Tuning a minibinder against a bacterial ChsH2 OB-fold protein

The target is a bacterial ChsH2 C-terminal OB-fold domain-containing protein: MNKSLIPLLPIWKCGCGYGTVVERPYCPKCHDLLQPFSTSPLGVVLSWTIIHVTPSGETEPYGLAMVGLDIGINAMAKFEHGKIPEIGNKVAIEIHEDGLRWIKYLPDTPLSDK

The starting design is a helical minibinder of 77 residues: MDIEQAIATIAIAAAQAYPELLKEIKDVDDLTEEEIREILKEGQKNAPEQVKDIGNFEGIDFELVKDFFRQFIEMMQ

A model of the two together, with the target as the first chain:
Amino acid sequence: MNKSLIPLLPIWKCGCGYGTVVERPYCPKCHDLLQPFSTSPLGVVLSWTIIHVTPSGETEPYGLAMVGLDIGINAMAKFEHGKIPEIGNKVAIEIHEDGLRWIKYLPDTPLSDK
Amino acid sequence: MDIEQAIATIAIAAAQAYPELLKEIKDVDDLTEEEIREILKEGQKNAPEQVKDIGNFEGIDFELVKDFFRQFIEMMQ
Repeated sequence: MNKSLIPLLPIWKCGCGYGTVVERPYCPKCHDLLQPFSTSPLGVVLSWTIIHVTPSGETEPYGLAMVGLDIGINAMAKFEHGKIPEIGNKVAIEIHEDGLRWIKYLPDTPLSDK
Repeated sequence: MDIEQAIATIAIAAAQAYPELLKEIKDVDDLTEEEIREILKEGQKNAPEQVKDIGNFEGIDFELVKDFFRQFIEMMQ
């Protein structure tokens, strides 16, 4: 079944097996150069929290989730305050125009096939 | 919940509760294991109950914790 066309997620990997979604030049474990790769944006929600913004009150709350990508790398992504992803849910990560990773909820979840 | 999920949850709680602490970190790569433990202990005070049993963070992968902090700082910019 074809899911929504979701762009691949850029990551940085080392031949030693270390990988990250954070762009940086050197592997912290073996000190070789990290190489850019593109990977599936799919993963499982590991944890989440809600960020309540400054005392000024002008920014609405938002969520941060840690997602365990299918490739085995952890990626943090934002989500809307009212759309909390449940731990264990399959989600995708999409990079929005702000340059940040955001949770994208999958349209063909098992609940929709009931 | 595995220990990596719990550590990520605690680190988020630390950053949420004490953003000035993370702003003083000029380079995550320079954090010592002791400094990381102190940051995680601050986050543990605000963590959900299901993750408060981690204790003194023995056996954690500090490079994973550092990667989490790098991601959090990125998201807050």

The site lies mostly on the target's strands. The binder's first helix runs along target residues Leu46 to Ile51, while its fourth helix covers the target's hydrophobic Leu64, Met66 and Met76. Around the edge, binder acids pair with target Arg24, Lys29 and Arg101. All structures and effects on binding here are computed estimates, not measurements.

Each mutant is built on the current lead and compared with it, beginning with the starting design.

After the E4N replacement, does binding go down? Prediction: no, it stays about level. Binder Glu4, in the first helix, only grazes target Asn74, and the shorter asparagine finds no lasting contact, so there seems little to lose. The starting design stays.

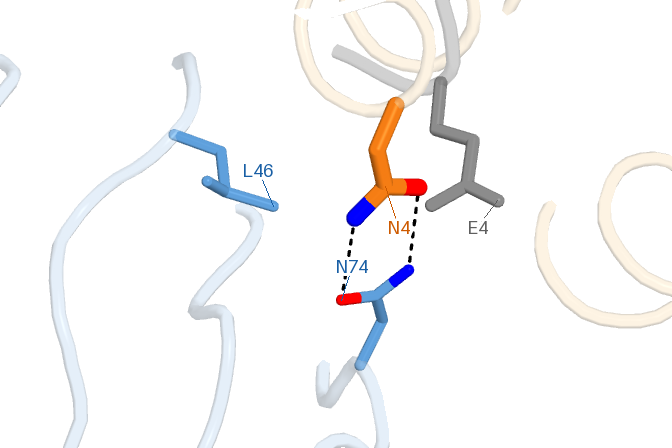
E4N near target Leu46 and Asn74, with the old side chain gray, the new one orange and target residues blue. Each close-up shows one of several predicted models, with close polar atoms joined by dashes; the text goes by what most predictions agree on, which may be fewer bonds.

Is Q5V expected to increase affinity? Prediction: no, little change is expected, and it is not kept. Binder Gln5 rests on target Leu46 and hydrogen bonds to its backbone. Valine keeps only the packing, and the bond from binder Gln16 to target Thr49 also goes, suggesting that neither bond is essential.

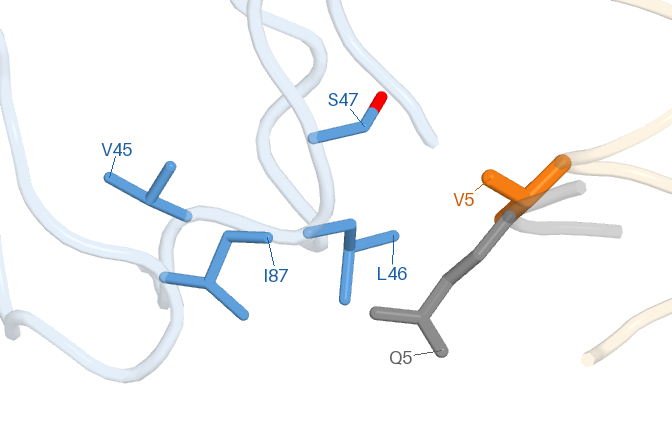
Q5V beside target Leu46 and Ser47.

Does A8N sacrifice binding strength? Prediction: no, strength is roughly preserved, and the lead is unchanged. Binder Ala8 sits against target Met66, whereas asparagine merely brushes target Leu46 and Ser47. Binder Thr9 also loses its hydrogen bond to target Ser47. The contacts do not explain why these losses are tolerated.

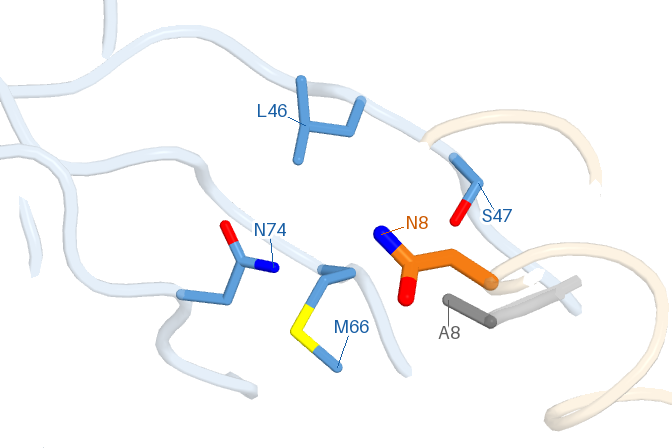
A8N among target Leu46, Ser47, Met66 and Asn74.

With D67L+M75F, does binding drop? Prediction: yes, it drops, and the pair is discarded. In the fourth helix, binder Asp67 hydrogen bonds to target Thr20, and binder Met75 nestles among target Leu64, Met76, Ala77, Lys78 and Leu100. The mutant cannot be placed reliably on the target. Leucine's inability to make that bond, or the bulk of a rigid ring, could be responsible.

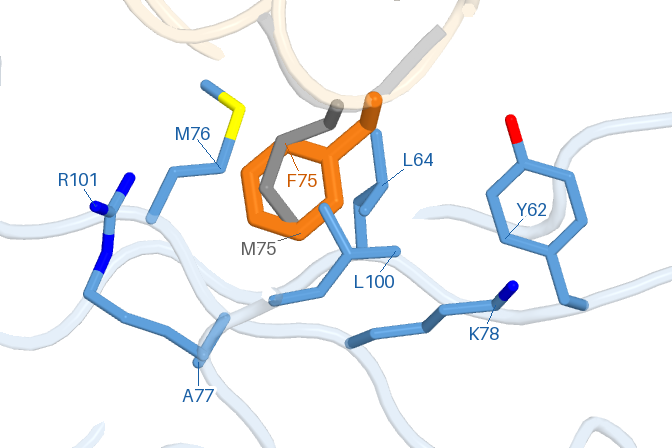
M75F with target Leu64, Met76, Lys78 and Leu100.

Is I12L+F68Y expected to raise affinity? Prediction: yes, a rise is expected, and this becomes the current lead. Binder Ile12 touches target Thr49, while leucine, branching farther from the backbone, also reaches target Ser47, Trp48 and Met76. At binder position 68, tyrosine keeps phenylalanine's contact with target Met66 and trades target Met76 for packing and a hydrogen bond with target Asn74. Its hydroxyl plausibly suits this polar border, though either replacement could supply the gain.

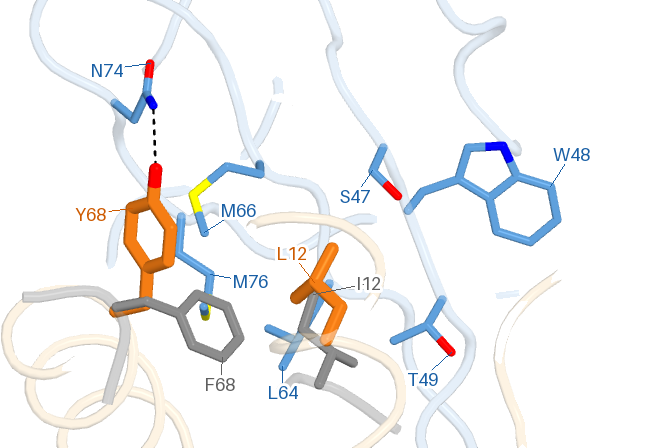
I12L+F68Y with target Trp48, Thr49, Met66, Asn74 and Met76.

Does Q16M cost binding strength? Prediction: no, strength improves, and the replacement joins the lead. Binder Gln16 now only leans on target Ile51, whereas methionine lies across both target Thr49 and Ile51. A flexible, nonpolar chain seems to suit that surface. Along the same helix, binder Gln5 and Thr9 lose their hydrogen bonds, but binder Leu12 exchanges target Ser47 for Leu64, and target Asn74 gains contacts with binder Ala8 and the backbone of binder Glu4.

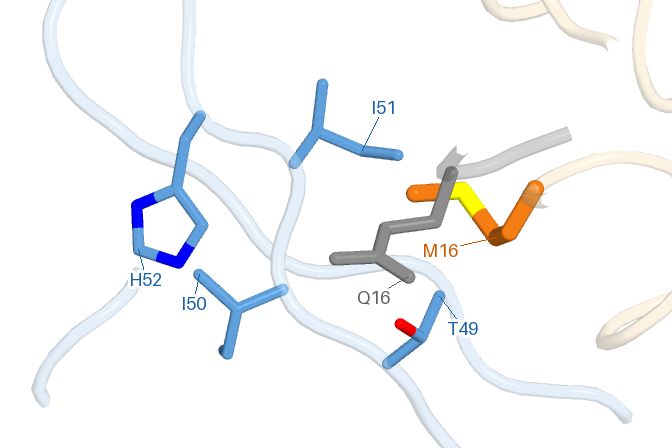
Q16M beside target Thr49 and Ile51.

After M16N, does binding fall? Prediction: yes, it falls, so methionine stays. Asparagine still touches target Ile51 and hydrogen bonds to target Thr49 and the Ile50 backbone. The bonds from binder Gln5 and Thr9 return, but binder Ala8 leaves target Asn74 and binder Leu12 leaves target Leu64. Packing appears to be worth more here than extra hydrogen bonds, which must compete with water.

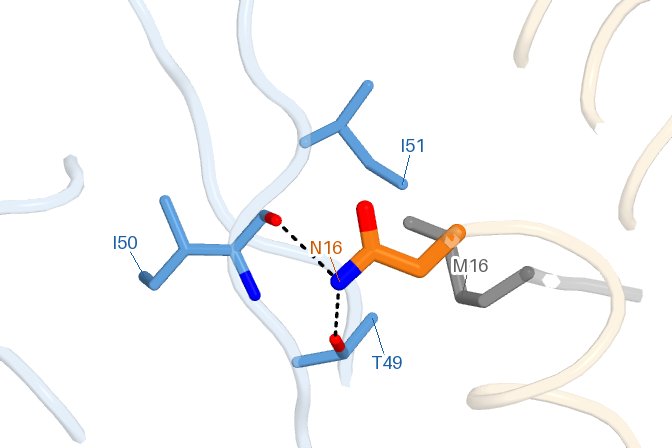
M16N beside target Thr49, Ile50 and Ile51.

Should Q5H+M16F+E74D increase affinity? Prediction: no, a large decrease is expected, and the lead stands. Binder His5 adds a bond to the backbone of target Leu46, while binder Phe16 leaves target Thr49 to lie along Ile50, Ile51 and His52. Shortening binder Glu74 to aspartate breaks its salt bridge with target Arg101. That is a plausible cause, but the three effects cannot be separated.

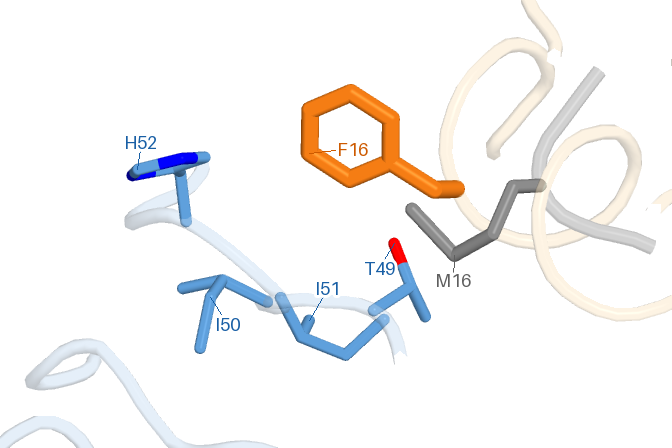
M16F with target Thr49, Ile50, Ile51 and His52.

Does E4K+E74S+M75L sacrifice strength? Prediction: yes, a great deal, and the mutant is dropped. Binder Lys4 loses the backbone bond to target Asn74, while binder Leu75 keeps methionine's packing partners and adds to them. Binder Ser74 offers target Arg101 a hydrogen bond in place of a salt bridge, and binder Gln71 loses its own bond to that arginine. Removing acids may be costly against such a positively charged site.

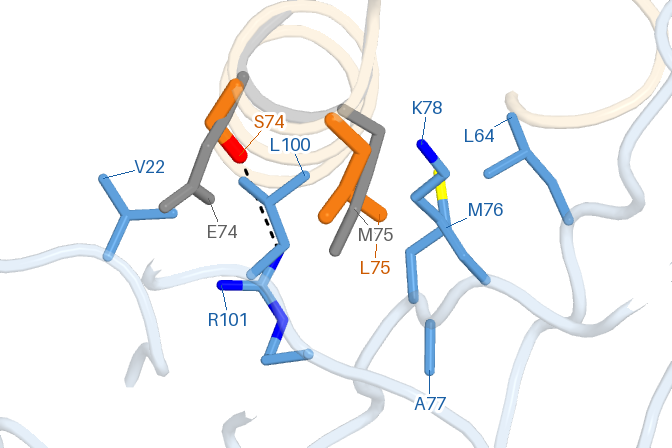
E74S+M75L with target Leu64, Met76, Leu100 and Arg101.

Following A8Y+F72Y, does binding go down? Prediction: yes, sharply, so neither is kept. Binder Tyr8 touches target Leu46, Ser47 and Met66, but target Asn74 loses its packing with binder positions 8 and 68 and its bond to binder Glu4. Binder Tyr72 keeps phenylalanine's partners, target Leu64 and Met76. Crowding at the first position or a hydroxyl in greasy surroundings at the second could explain the loss.

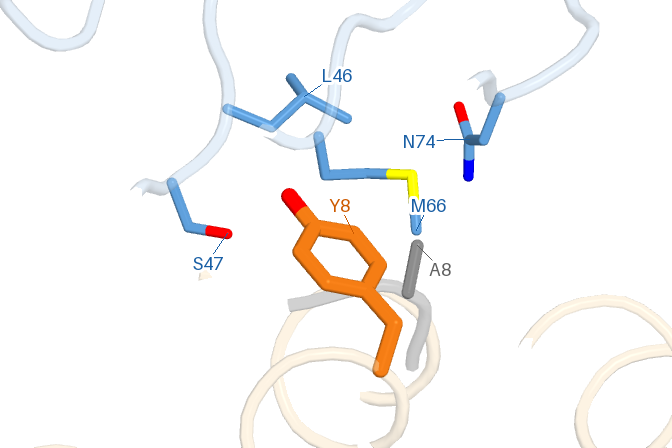
A8Y among target Leu46, Ser47, Met66 and Asn74.

Is M76F expected to improve affinity? Prediction: no, a decrease is expected, and the lead holds. The binder's own Met76, at the end of the fourth helix, touches target Ile51. Phenylalanine adds target Thr54, yet the distant bond from the binder's Glu4 backbone to target Asn74 disappears. The local contacts offer no clear explanation.

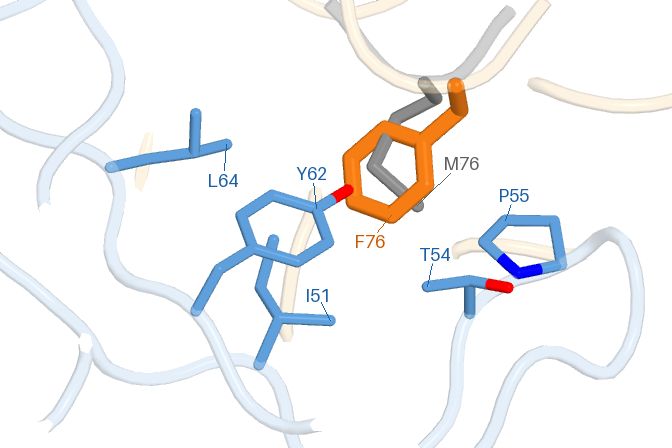
M76F near target Ile51, Thr54 and Pro55.

Does L12W+R70V+M76K give up binding strength? Prediction: yes, the loss is large, and all three are set aside. Binder Trp12 lacks leucine's contact with target Trp48, and nearby binder Ala8 comes off target Met66 and Asn74, as though the ring props the helix away. Binder Val70 touches target Val22 and removes a positive charge beside target Arg24, while binder Lys76 abandons target Ile51. Any relief of repulsion is apparently outweighed.

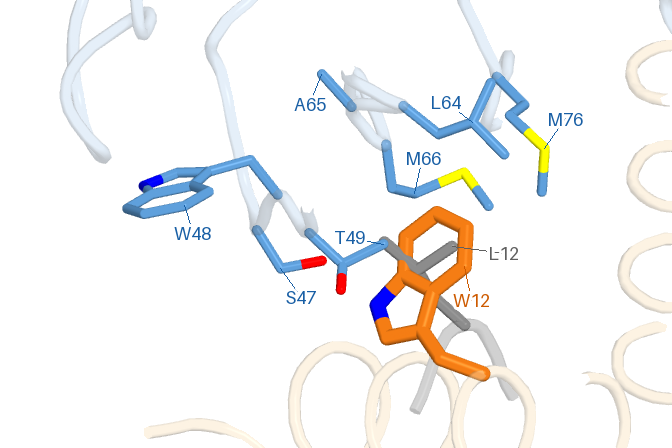
L12W with target Trp48, Thr49, Leu64 and Met76.

After T9I+N46D+M75L, does binding decline? Prediction: no, it goes up instead, giving a new lead. Binder Ile9 extends threonine's contact with target Ser47 to the hydrophobic Leu46. Binder Leu75 gains target Met76 and Ala77 while releasing Arg101. Binder position 46, in the third helix, has no lasting contact either way. Better nonpolar packing is a likely reason, but no replacement is isolated, and M75L also appears in an earlier losing mutant.

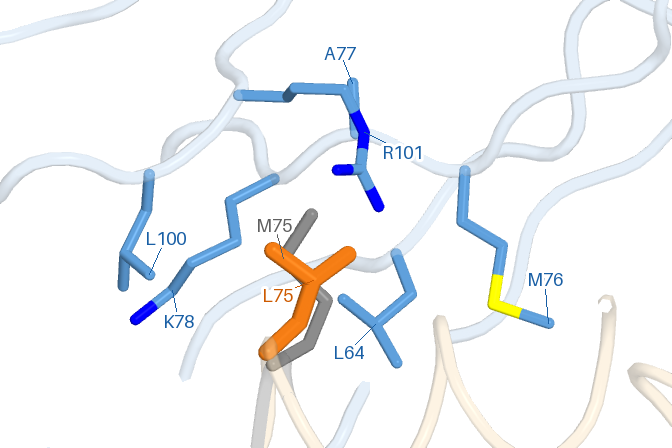
M75L among target Leu64, Met76, Ala77 and Leu100.

Is A8I+E20N expected to increase affinity? Prediction: no, a steep decrease is expected, and the lead remains. Binder Ile8 keeps target Met66 but loses Asn74, the binder's Glu4 backbone bond breaks, and binder Gln5 and Ile9 lift off target Leu46. The branched side chain may be too bulky for this spot. In the second helix, binder Asn20 also loses glutamate's contact with target Pro55.

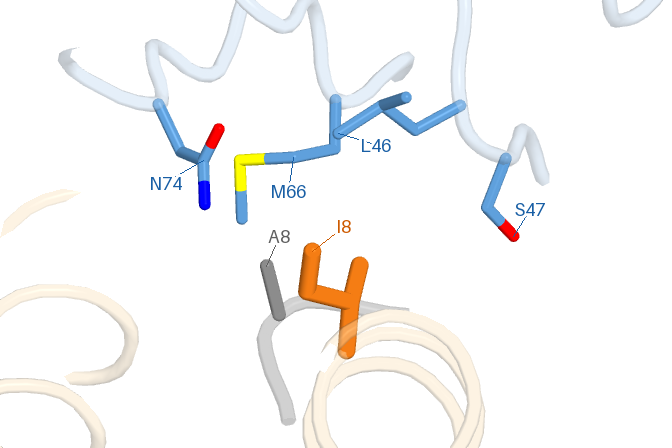
A8I with target Leu46, Met66 and Asn74.

Does E38R+Q50S sacrifice strength? Prediction: no, it is about the same, and the pair is not adopted. These binder positions, in the third helix and a loop, make no persistent contact with the target before or after.

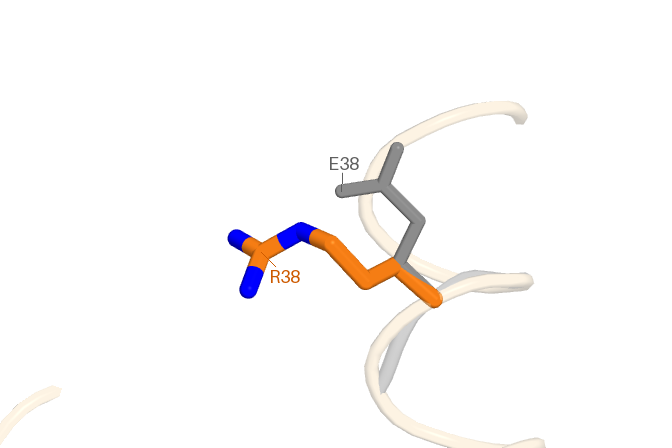
E38R, with no target residue close enough to draw.

With A11V, does binding weaken? Prediction: yes, it weakens, so alanine stays. Neither residue at this first-helix position holds onto the target, so the effect is probably indirect. Although binder Leu12 and Arg70 gain contacts, binder Met16 loses target Ile51 and binder Gln71 loses its bond to target Arg101.

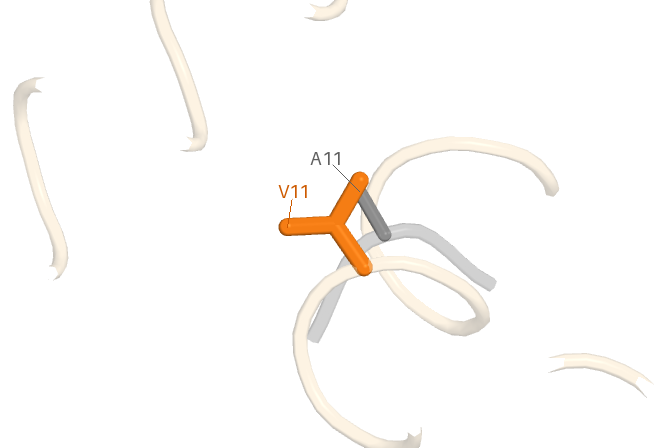
A11V, with no target residue near enough to show.

Should Q5K raise affinity? Prediction: no, little change is expected, and glutamine stays. Lysine rests on target Leu46 as glutamine does, presumably through the carbon stem that both share.

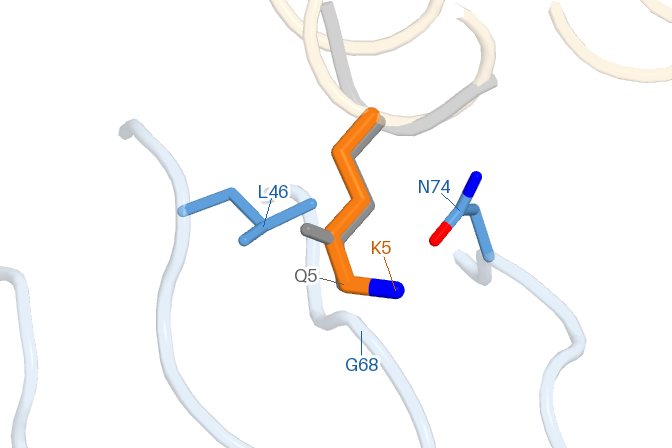
Q5K near target Leu46, Gly68 and Asn74.

Does T32S cost any strength? Prediction: no, strength is essentially preserved, and the lead is unchanged. The replacement removes a methyl group from a binder loop position that has no stable target contact in either form.

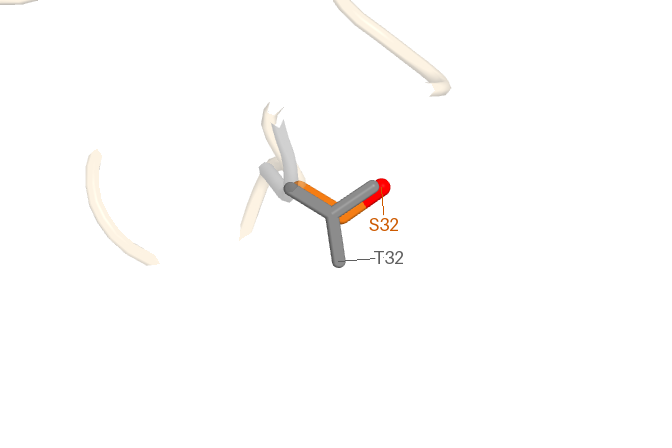
T32S, with no target residue within drawing range.

After A6K+A8I, does binding go down? Prediction: yes, a long way, and the pair is rejected. Binder position 6 engages the target as neither alanine nor lysine. With binder Ile8, target Asn74 again loses binder positions 4 and 8, and target Leu46 loses binder Gln5 and Ile9. The repeated pattern casts suspicion on isoleucine, although it is never tested alone.

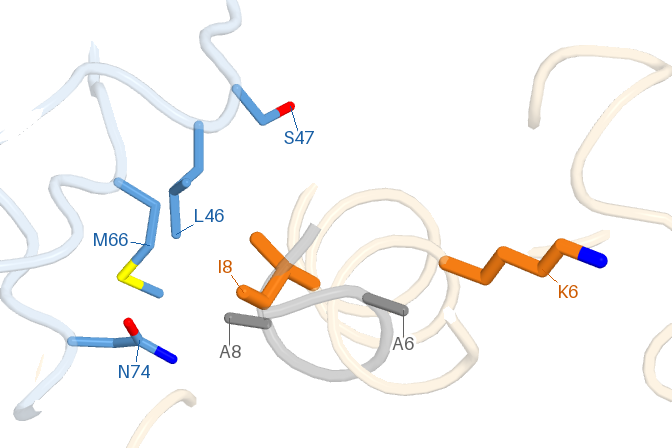
A6K+A8I with target Leu46, Ser47, Met66 and Asn74.

The best design overall carries T9I+I12L+Q16M+N46D+F68Y+M75L. Its interface is modelled with confidence, and it is predicted to bind far better than the start.

Its sequence is: MDIEQAIAIIALAAAMAYPELLKEIKDVDDLTEEEIREILKEGQKDAPEQVKDIGNFEGIDFELVKDYFRQFIELMQ

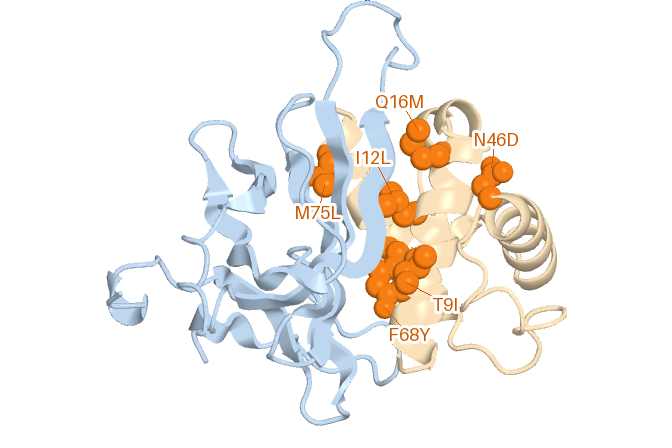
The final complex, with the target pale blue, the binder pale orange and side chains that differ from the start as orange spheres.

Against this target, the predictions favor medium-sized nonpolar side chains along the binder's first helix: Ile9 on target Leu46 and Ser47, Leu12 on target Trp48, Thr49, Leu64 and Met76, and Met16 on target Thr49 and Ile51. Only the methionine is supported by single replacements. Binder position 5 is tolerant, while position 8 seems best kept small, though asparagine is accepted there in the starting design.

On the binder's fourth helix, the favored arrangement has Phe72 and Leu75 covering target Leu64 and Met76, Tyr68 bonding to target Asn74, and Gln71 bonding to the target backbone. Binder Asp67 bonds to target Thr20, and binder Asp29, Asp61 and Glu74 pair with target Arg24, Lys29 and Arg101, respectively.

The predictions argue against asparagine at binder position 16, valine at 11 and phenylalanine at 76. Less directly, because the evidence comes from combined replacements, they also discourage bulky residues at binder position 8, large rings at 12, 16 or 75, and giving up the long acidic side chain at 74.